# Side-chain replacements in a nanobody directed at a cyanobacterial MMADHC protein

The target is the methylmalonic aciduria and homocystinuria type D protein (MMADHC) from Cyanophyceae, or possibly one domain of it: MQYSIHPPTPFLLRHRDKLLPEWSCSIGSVLVMLQHSGCSLVKRTDTTEARKNQLRQNFLALADKIAACLHGSGHWADVFDPKTGLPIYSKPGILELDDVAVVCACLGYDTVQVEGCSVIVHPTWGTAVYPSVVVASADPERVQRVVNSLMVGGWVENISLRRERSEYHHSFKGCGSLIQ

The starting binder is a nanobody of 125 residues: EVQLVESGGGLVQPGGSLRLSCAASGVIDNIRLVGWFRQAPGKGREFVATHFKIDGEDRTNYADSVKGRFTISRDNAGNSVYLQMNSLRAEDTAVYYCLFVRSPYSREYGHGGYWGQGTQVTVSS

Backbone model:
């Protein structure tokens, strides 16, 4: 599992009242979580739907722990259900969150179009990726401290800063298609 | 609709004590967090104290301004939450609100947070 913590995207700032109508404060941070699905999630089959549901349950369990710590510290936090795009701790608004759009805005990953749907292309997992989103009123540093307190043991990879800095110097291997 | 009712507010001298109570009017299954917030005139609602569970482990958290003076507690049934306020100061004057938050994984999941109507605490010097 990978995660990254970002300041709020322009879309989230512009549309907070439609996404989170009960919130009386600004979104201060976005937590993106990515799970390796073990298979491409492009096609809708019984196998891929069962895998998505398992990954959704894994996310919701972990996100509830993160939200509990943030709520326990007096911050607003909500978890967007990856299945519905709606918040689970407050009254839903009229707008559903698109997790793919959030990942693209925060991480700059490519997408492919498959039958009218946008699918994330993860740099190492390809289309075998399940995205999910948490928002909080706390700033990214506060959210990082909460995540650090819950995720001792290294089974969750932070990609917020390490990817941007370390991969820049090692990304060129003499193939013209790898210019970044 | 379940309602939260606060009680135990009032007027007290500096250095005095009060005990706030908050009770739910019905059953709220799978409560993972209870807490107290306060709002002074002309200010936003601020965090005071929480009691919450992570992985079956109980935790408490306090605002720095109240640590060592205030104690949050919860009854065994989990339907009531209390705030013992000792060594009260003029700056503690506010309307105090209780909060209950339920786990999103309850089969009876609906609205996740419940707020009380508030109880006034006044510390006069």

The site consists of a helical stretch of the target, from about A61 to S73, and nearby loops that include G74, I88 and Y89. In the starting design, the binder's CDR1 faces target D64, A68, H71 and Y89, while CDR2 lies along K65 to G72. CDR3 reaches both the helix and the I88–Y89 loop, and framework residues cover G72 to G74.

All structures and effects described here are computed predictions, not measurements. Residues are numbered sequentially along each chain, without an antibody numbering scheme. Each mutant is built on, and compared with, the working design, meaning the best one obtained up to that point.

## R32E/I54E

The R32E/I54E mutant is predicted to be strongly deleterious. In the starting design, R32 of CDR1 forms a salt bridge with target D64, hydrogen bonds to H71 and Y89, and rests against A68. I54 of CDR2 touches the target's nonpolar C69 and L150. The mutant cannot be placed reliably on the target. One glutamate would face a like charge and the other a hydrophobic patch, so either could be responsible. Both are discarded.

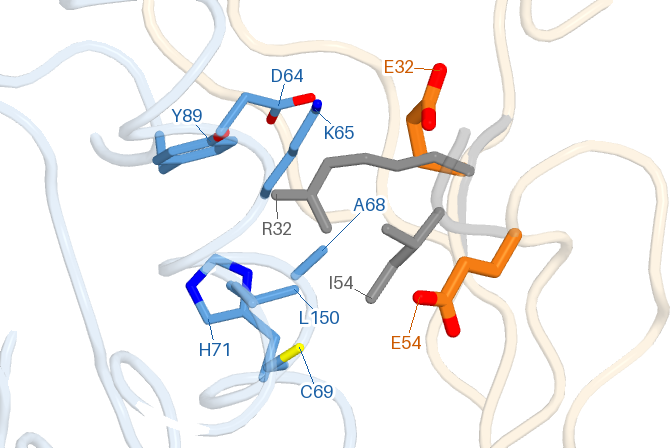
R32E/I54E laid onto the earlier design's pose near target D64, C69, H71, Y89 and L150, with old side chains gray, new ones orange and target residues blue. Dashes in these pictures mark polar contacts in a single prediction; only those that persist from model to model count as bonds in the text.

## P104A

P104A is predicted to bind much more tightly. The CDR3 proline lies against target D64, I88 and Y89, and alanine retains the contacts with the latter two. Elsewhere, binder Y105 leaves target L60, while binder G113 gains a main-chain hydrogen bond with Y89. Removing the proline ring frees the backbone and restores an amide hydrogen, which may let CDR3 settle more closely along the target loop. This mutant becomes the working design.

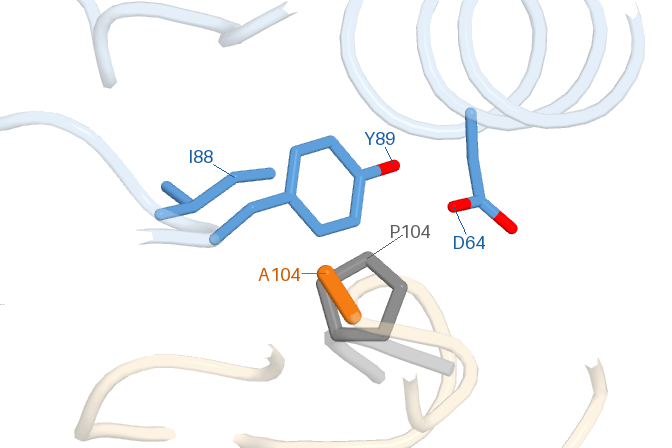
P104A beside target D64, I88 and Y89.

## F52H

A large loss of affinity is predicted for F52H. In the working design, this CDR2 phenylalanine covers target G72, where the absence of a side chain leaves the helix surface open to a flat ring. With histidine, no dependable binding mode emerges. The smaller, more polar ring is probably a poor cover for this surface, and F52 stays.

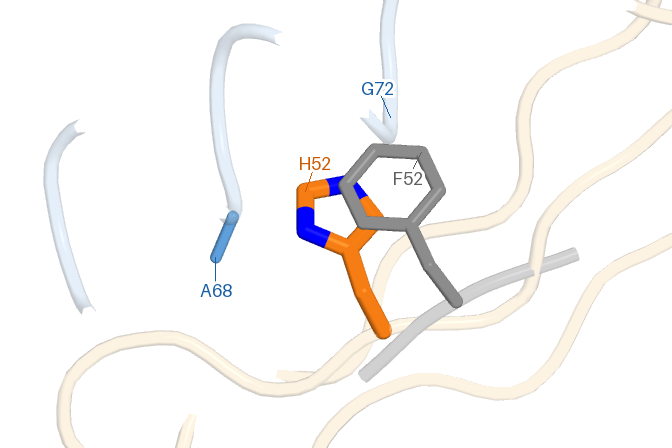
F52H with target A68 and G72.

## L33S/A104L

Together, L33S and A104L are predicted to be highly deleterious. Binder L33 normally leans on target H71, and A104 sits against I88 and Y89. The mutant's position on the target is uncertain. Serine may remove useful nonpolar contact, and leucine may crowd a space that suits alanine, but the two effects cannot be separated. Neither replacement is kept.

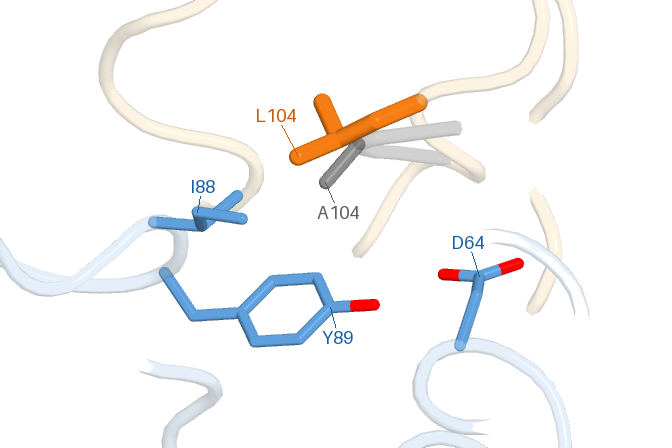
A104L among target D64, I88 and Y89.

## F52W/V101I

The F52W/V101I mutant is predicted to be beneficial. Tryptophan extends the contact at binder position 52 from target G72 alone to A68 and C69 as well. In CDR3, isoleucine keeps the valine's contact with target Y89 and also reaches H71. Both replacements enlarge a hydrophobic side chain and plausibly fill spare room, although their individual contributions are unknown. Both enter the working design.

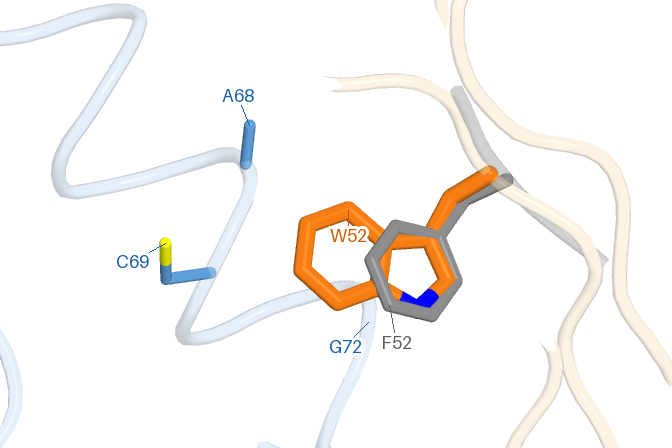
F52W against target A68, C69 and G72.

## R102P/Y109T

R102P/Y109T is predicted to bind far more weakly. Binder R102 only grazes target Y89, and Y109 lightly brushes D81 and L86 to I88. Neither new residue makes a lasting contact. Binder I54 gains contact with target C69, but the working design's hold on target D64 through S103 and A104 is lost, including a hydrogen bond from each. The damage may therefore arise from a change in CDR3 shape, though it cannot be assigned to either replacement. The mutant is set aside.

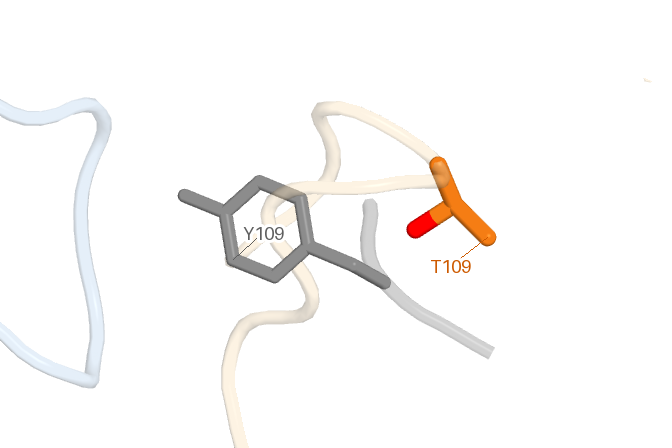
Y109T, with the old binder laid onto the new pose and no target residue close enough to be drawn.

## T50V

The predicted effect of T50V is neutral. This CDR2 threonine touches target G72 and hydrogen bonds to its backbone. Valine, similar in shape but lacking the hydroxyl, preserves only the packing. The hydrogen bond thus appears dispensable when the space remains filled. With nothing gained, the working design keeps T50.

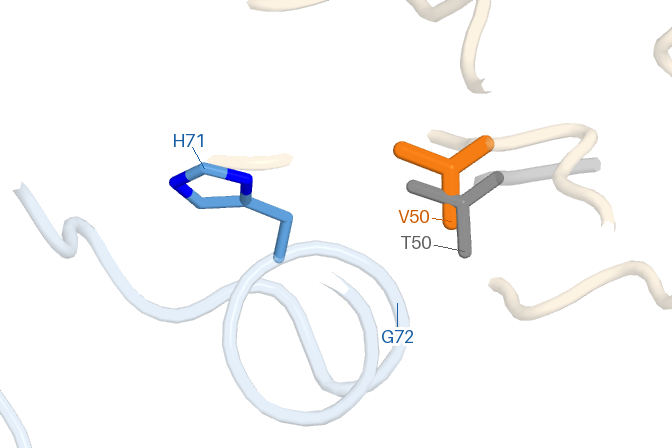
T50V next to target H71 and G72.

## R102P/G112A

For R102P/G112A, the prediction is again strongly deleterious. Whereas R102 has only a glancing contact with target Y89, binder G112 forms a main-chain hydrogen bond with I88. The mutant yields no well-defined complex. Both replacements restrict the CDR3 backbone and could disturb its pairing with the target loop. R102P is common to this mutant and R102P/Y109T, which makes it a suspect, but it is never tested alone. R102 and G112 remain.

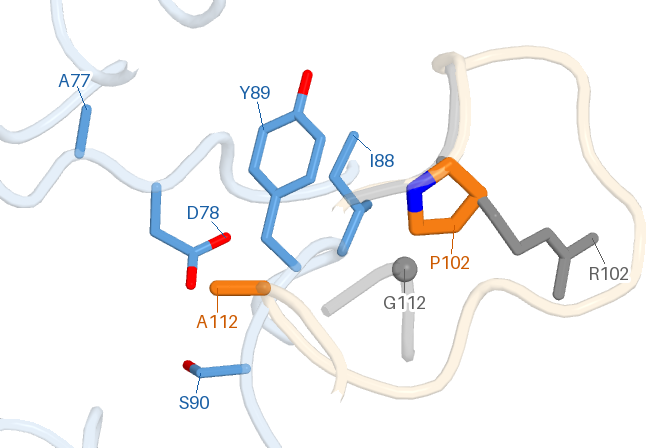
G112A and R102P laid onto the earlier design's pose, near target A77, D78, I88, Y89 and S90.

## R32Y

R32Y on its own is predicted to weaken binding greatly. Tyrosine preserves the arginine's contact with target A68 and its hydrogen bond to H71, but gives up the salt bridge with D64 and the interactions with Y89. Binder A104 also stops packing against D64. An uncharged ring evidently cannot serve this combination of acidic and polar partners as arginine does, and the replacement is rejected.

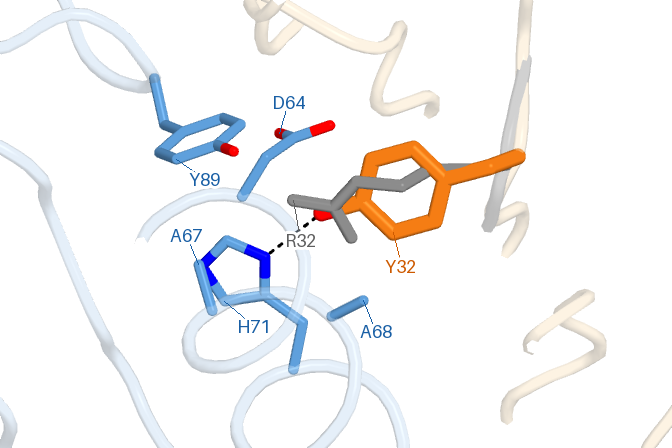
R32Y with target D64, A68, H71 and Y89.

## R107A

R107A is predicted to be beneficial. Neither arginine nor alanine at this CDR3 position touches the target consistently, so direct contacts do not explain the gain. Binder H111 does acquire a main-chain hydrogen bond with target I88, which suggests an indirect effect on the loop's conformation. A107 is carried forward in the working design.

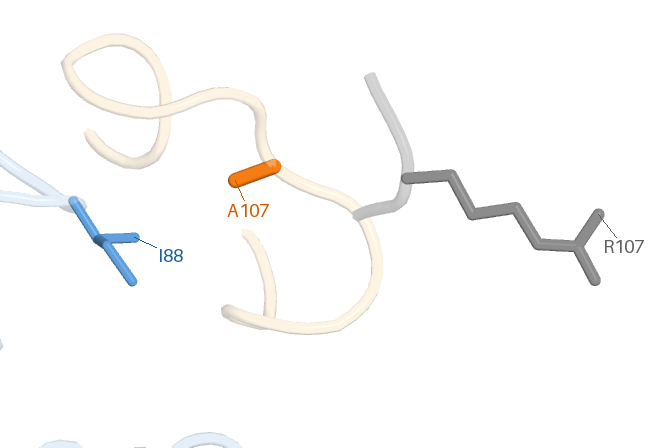
R107A near target I88, with the old binder laid onto the new pose.

## D29S

D29S is predicted to leave binding essentially unchanged. This CDR1 position has no persistent target contact with either side chain. The bond between binder H111 and target I88 disappears without evident cost, a caution against explaining any outcome by that bond alone. The working design retains D29.

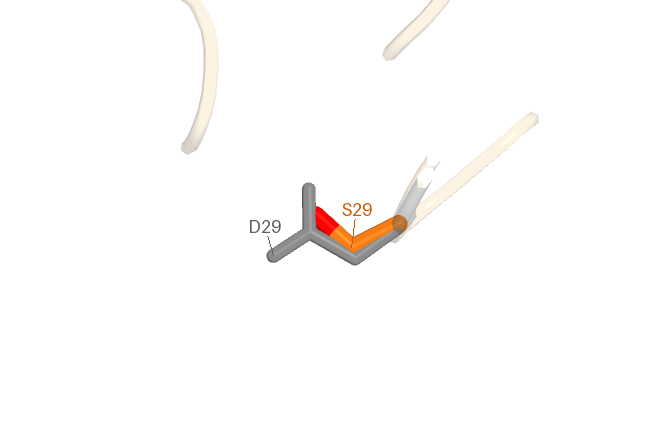
D29S, with no target residue close enough to be drawn.

## R32Y/Y105V

The R32Y/Y105V mutant is predicted to bind more weakly. Here Y32 touches target A68 and Y89 and hydrogen bonds to both H71 and Y89, but again lacks the salt bridge with D64. Binder V105 settles against target L60 and A61, whereas Y105 merely skims A61. The penalty is milder than for R32Y alone, yet the working design has since acquired R107A, so valine cannot be credited with the difference. Neither replacement is adopted.

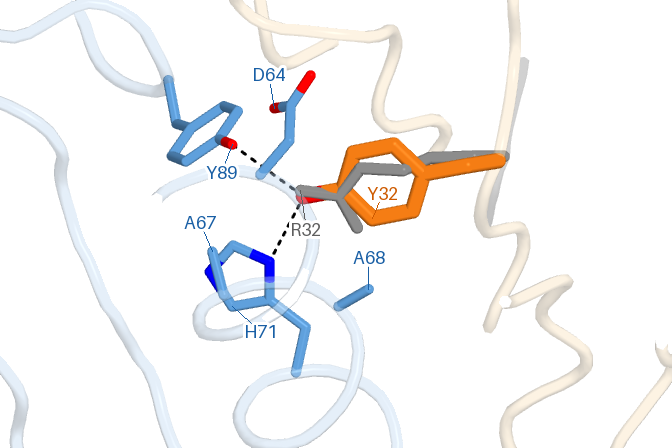
R32Y in the double mutant, with target D64, A68, H71 and Y89.

## R32K

R32K is predicted to be severely deleterious. Lysine maintains the salt bridge with target D64, the contact with A68 and the hydrogen bond to Y89, and even adds a bond to the D64 backbone. It loses the hydrogen bond to H71, and binder H111 no longer pairs with target I88. Positive charge alone therefore seems insufficient. Arginine's broad guanidinium group can engage D64, H71 and Y89 together, which neither lysine nor tyrosine achieves. R32 is retained.

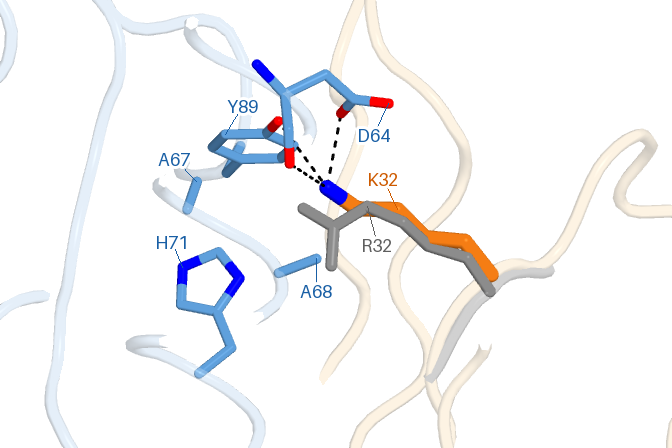
R32K with target D64, A68, H71 and Y89.

## E108Y

Weaker binding is predicted for E108Y. The CDR3 glutamate makes only marginal contact with target I88. Tyrosine reaches target R56 and D81 and hydrogen bonds to R56, while the bond between binder H111 and target I88 is lost. The added contacts bring no net benefit, perhaps because they come at the expense of the loop's fit. The replacement is not kept.

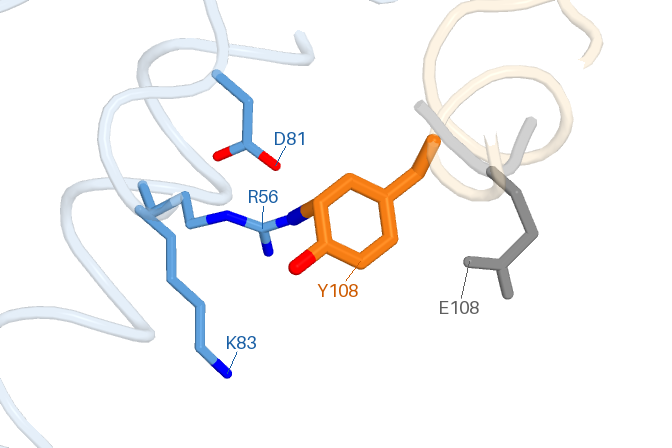
E108Y near target R56, D81 and K83.

## E108I

E108I is likewise predicted to be deleterious. Like glutamate, isoleucine scarcely meets target I88. Binder I54 gains contact with target K65, and H111 again loses its bond with I88. Both replacements at position 108 exchange a negative charge for an uncharged, more hydrophobic side chain, so this position may prefer an acidic or polar residue, although the contacts do not establish why. E108 stays.

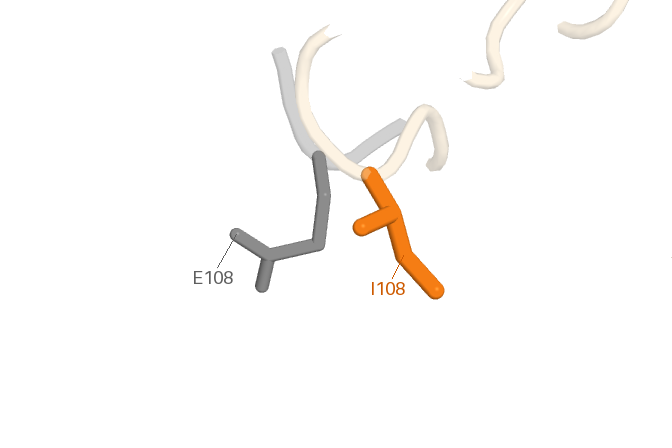
E108I, with no target residue close enough to be drawn.

## The resulting design and the preferences of the site

The best design overall carries F52W, V101I, P104A and R107A. It is predicted to bind much more tightly than the starting nanobody, and its interface is modelled with confidence.

Its sequence is: EVQLVESGGGLVQPGGSLRLSCAASGVIDNIRLVGWFRQAPGKGREFVATHWKIDGEDRTNYADSVKGRFTISRDNAGNSVYLQMNSLRAEDTAVYYCLFIRSAYSAEYGHGGYWGQGTQVTVSS

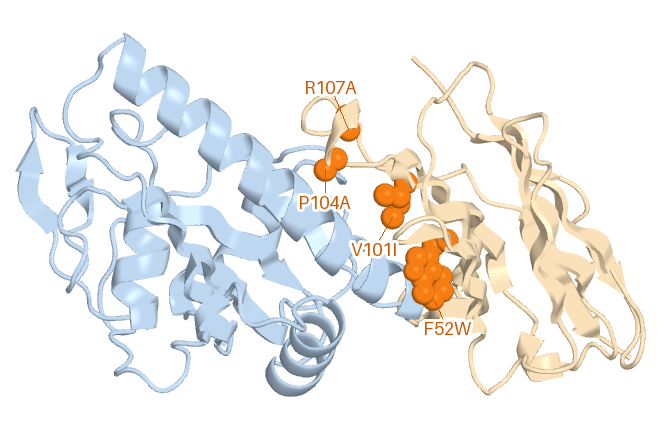
The final complex, with the target pale blue, the binder pale orange and the side chains that differ from the start shown as orange spheres.

Along the target helix, the predictions favor arginine at binder position 32, where it links target D64, H71 and Y89. They favor a large, hydrophobic aromatic at position 52, over target A68 and G72, with tryptophan here and isoleucine at 101 doing best as a pair. Position 50 accepts threonine or valine. The model also retains binder L33 against target H71 and a salt bridge from binder D55 to target K65, though neither is tested in isolation.

In CDR3, the predictions favor alanine at 104 and 107 and retention of glutamate at 108. The preferred loop hydrogen bonds to target D64 through S103 and A104, and pairs the backbone of its glycine-rich G110–G113 segment with target P87 to Y89. They argue against lysine or tyrosine at 32, histidine at 52 and hydrophobic replacements at 108. On the less direct evidence of double mutants, they also disfavor acidic residues at 32 and 54, serine at 33 combined with leucine at 104, and replacements that constrain the CDR3 backbone.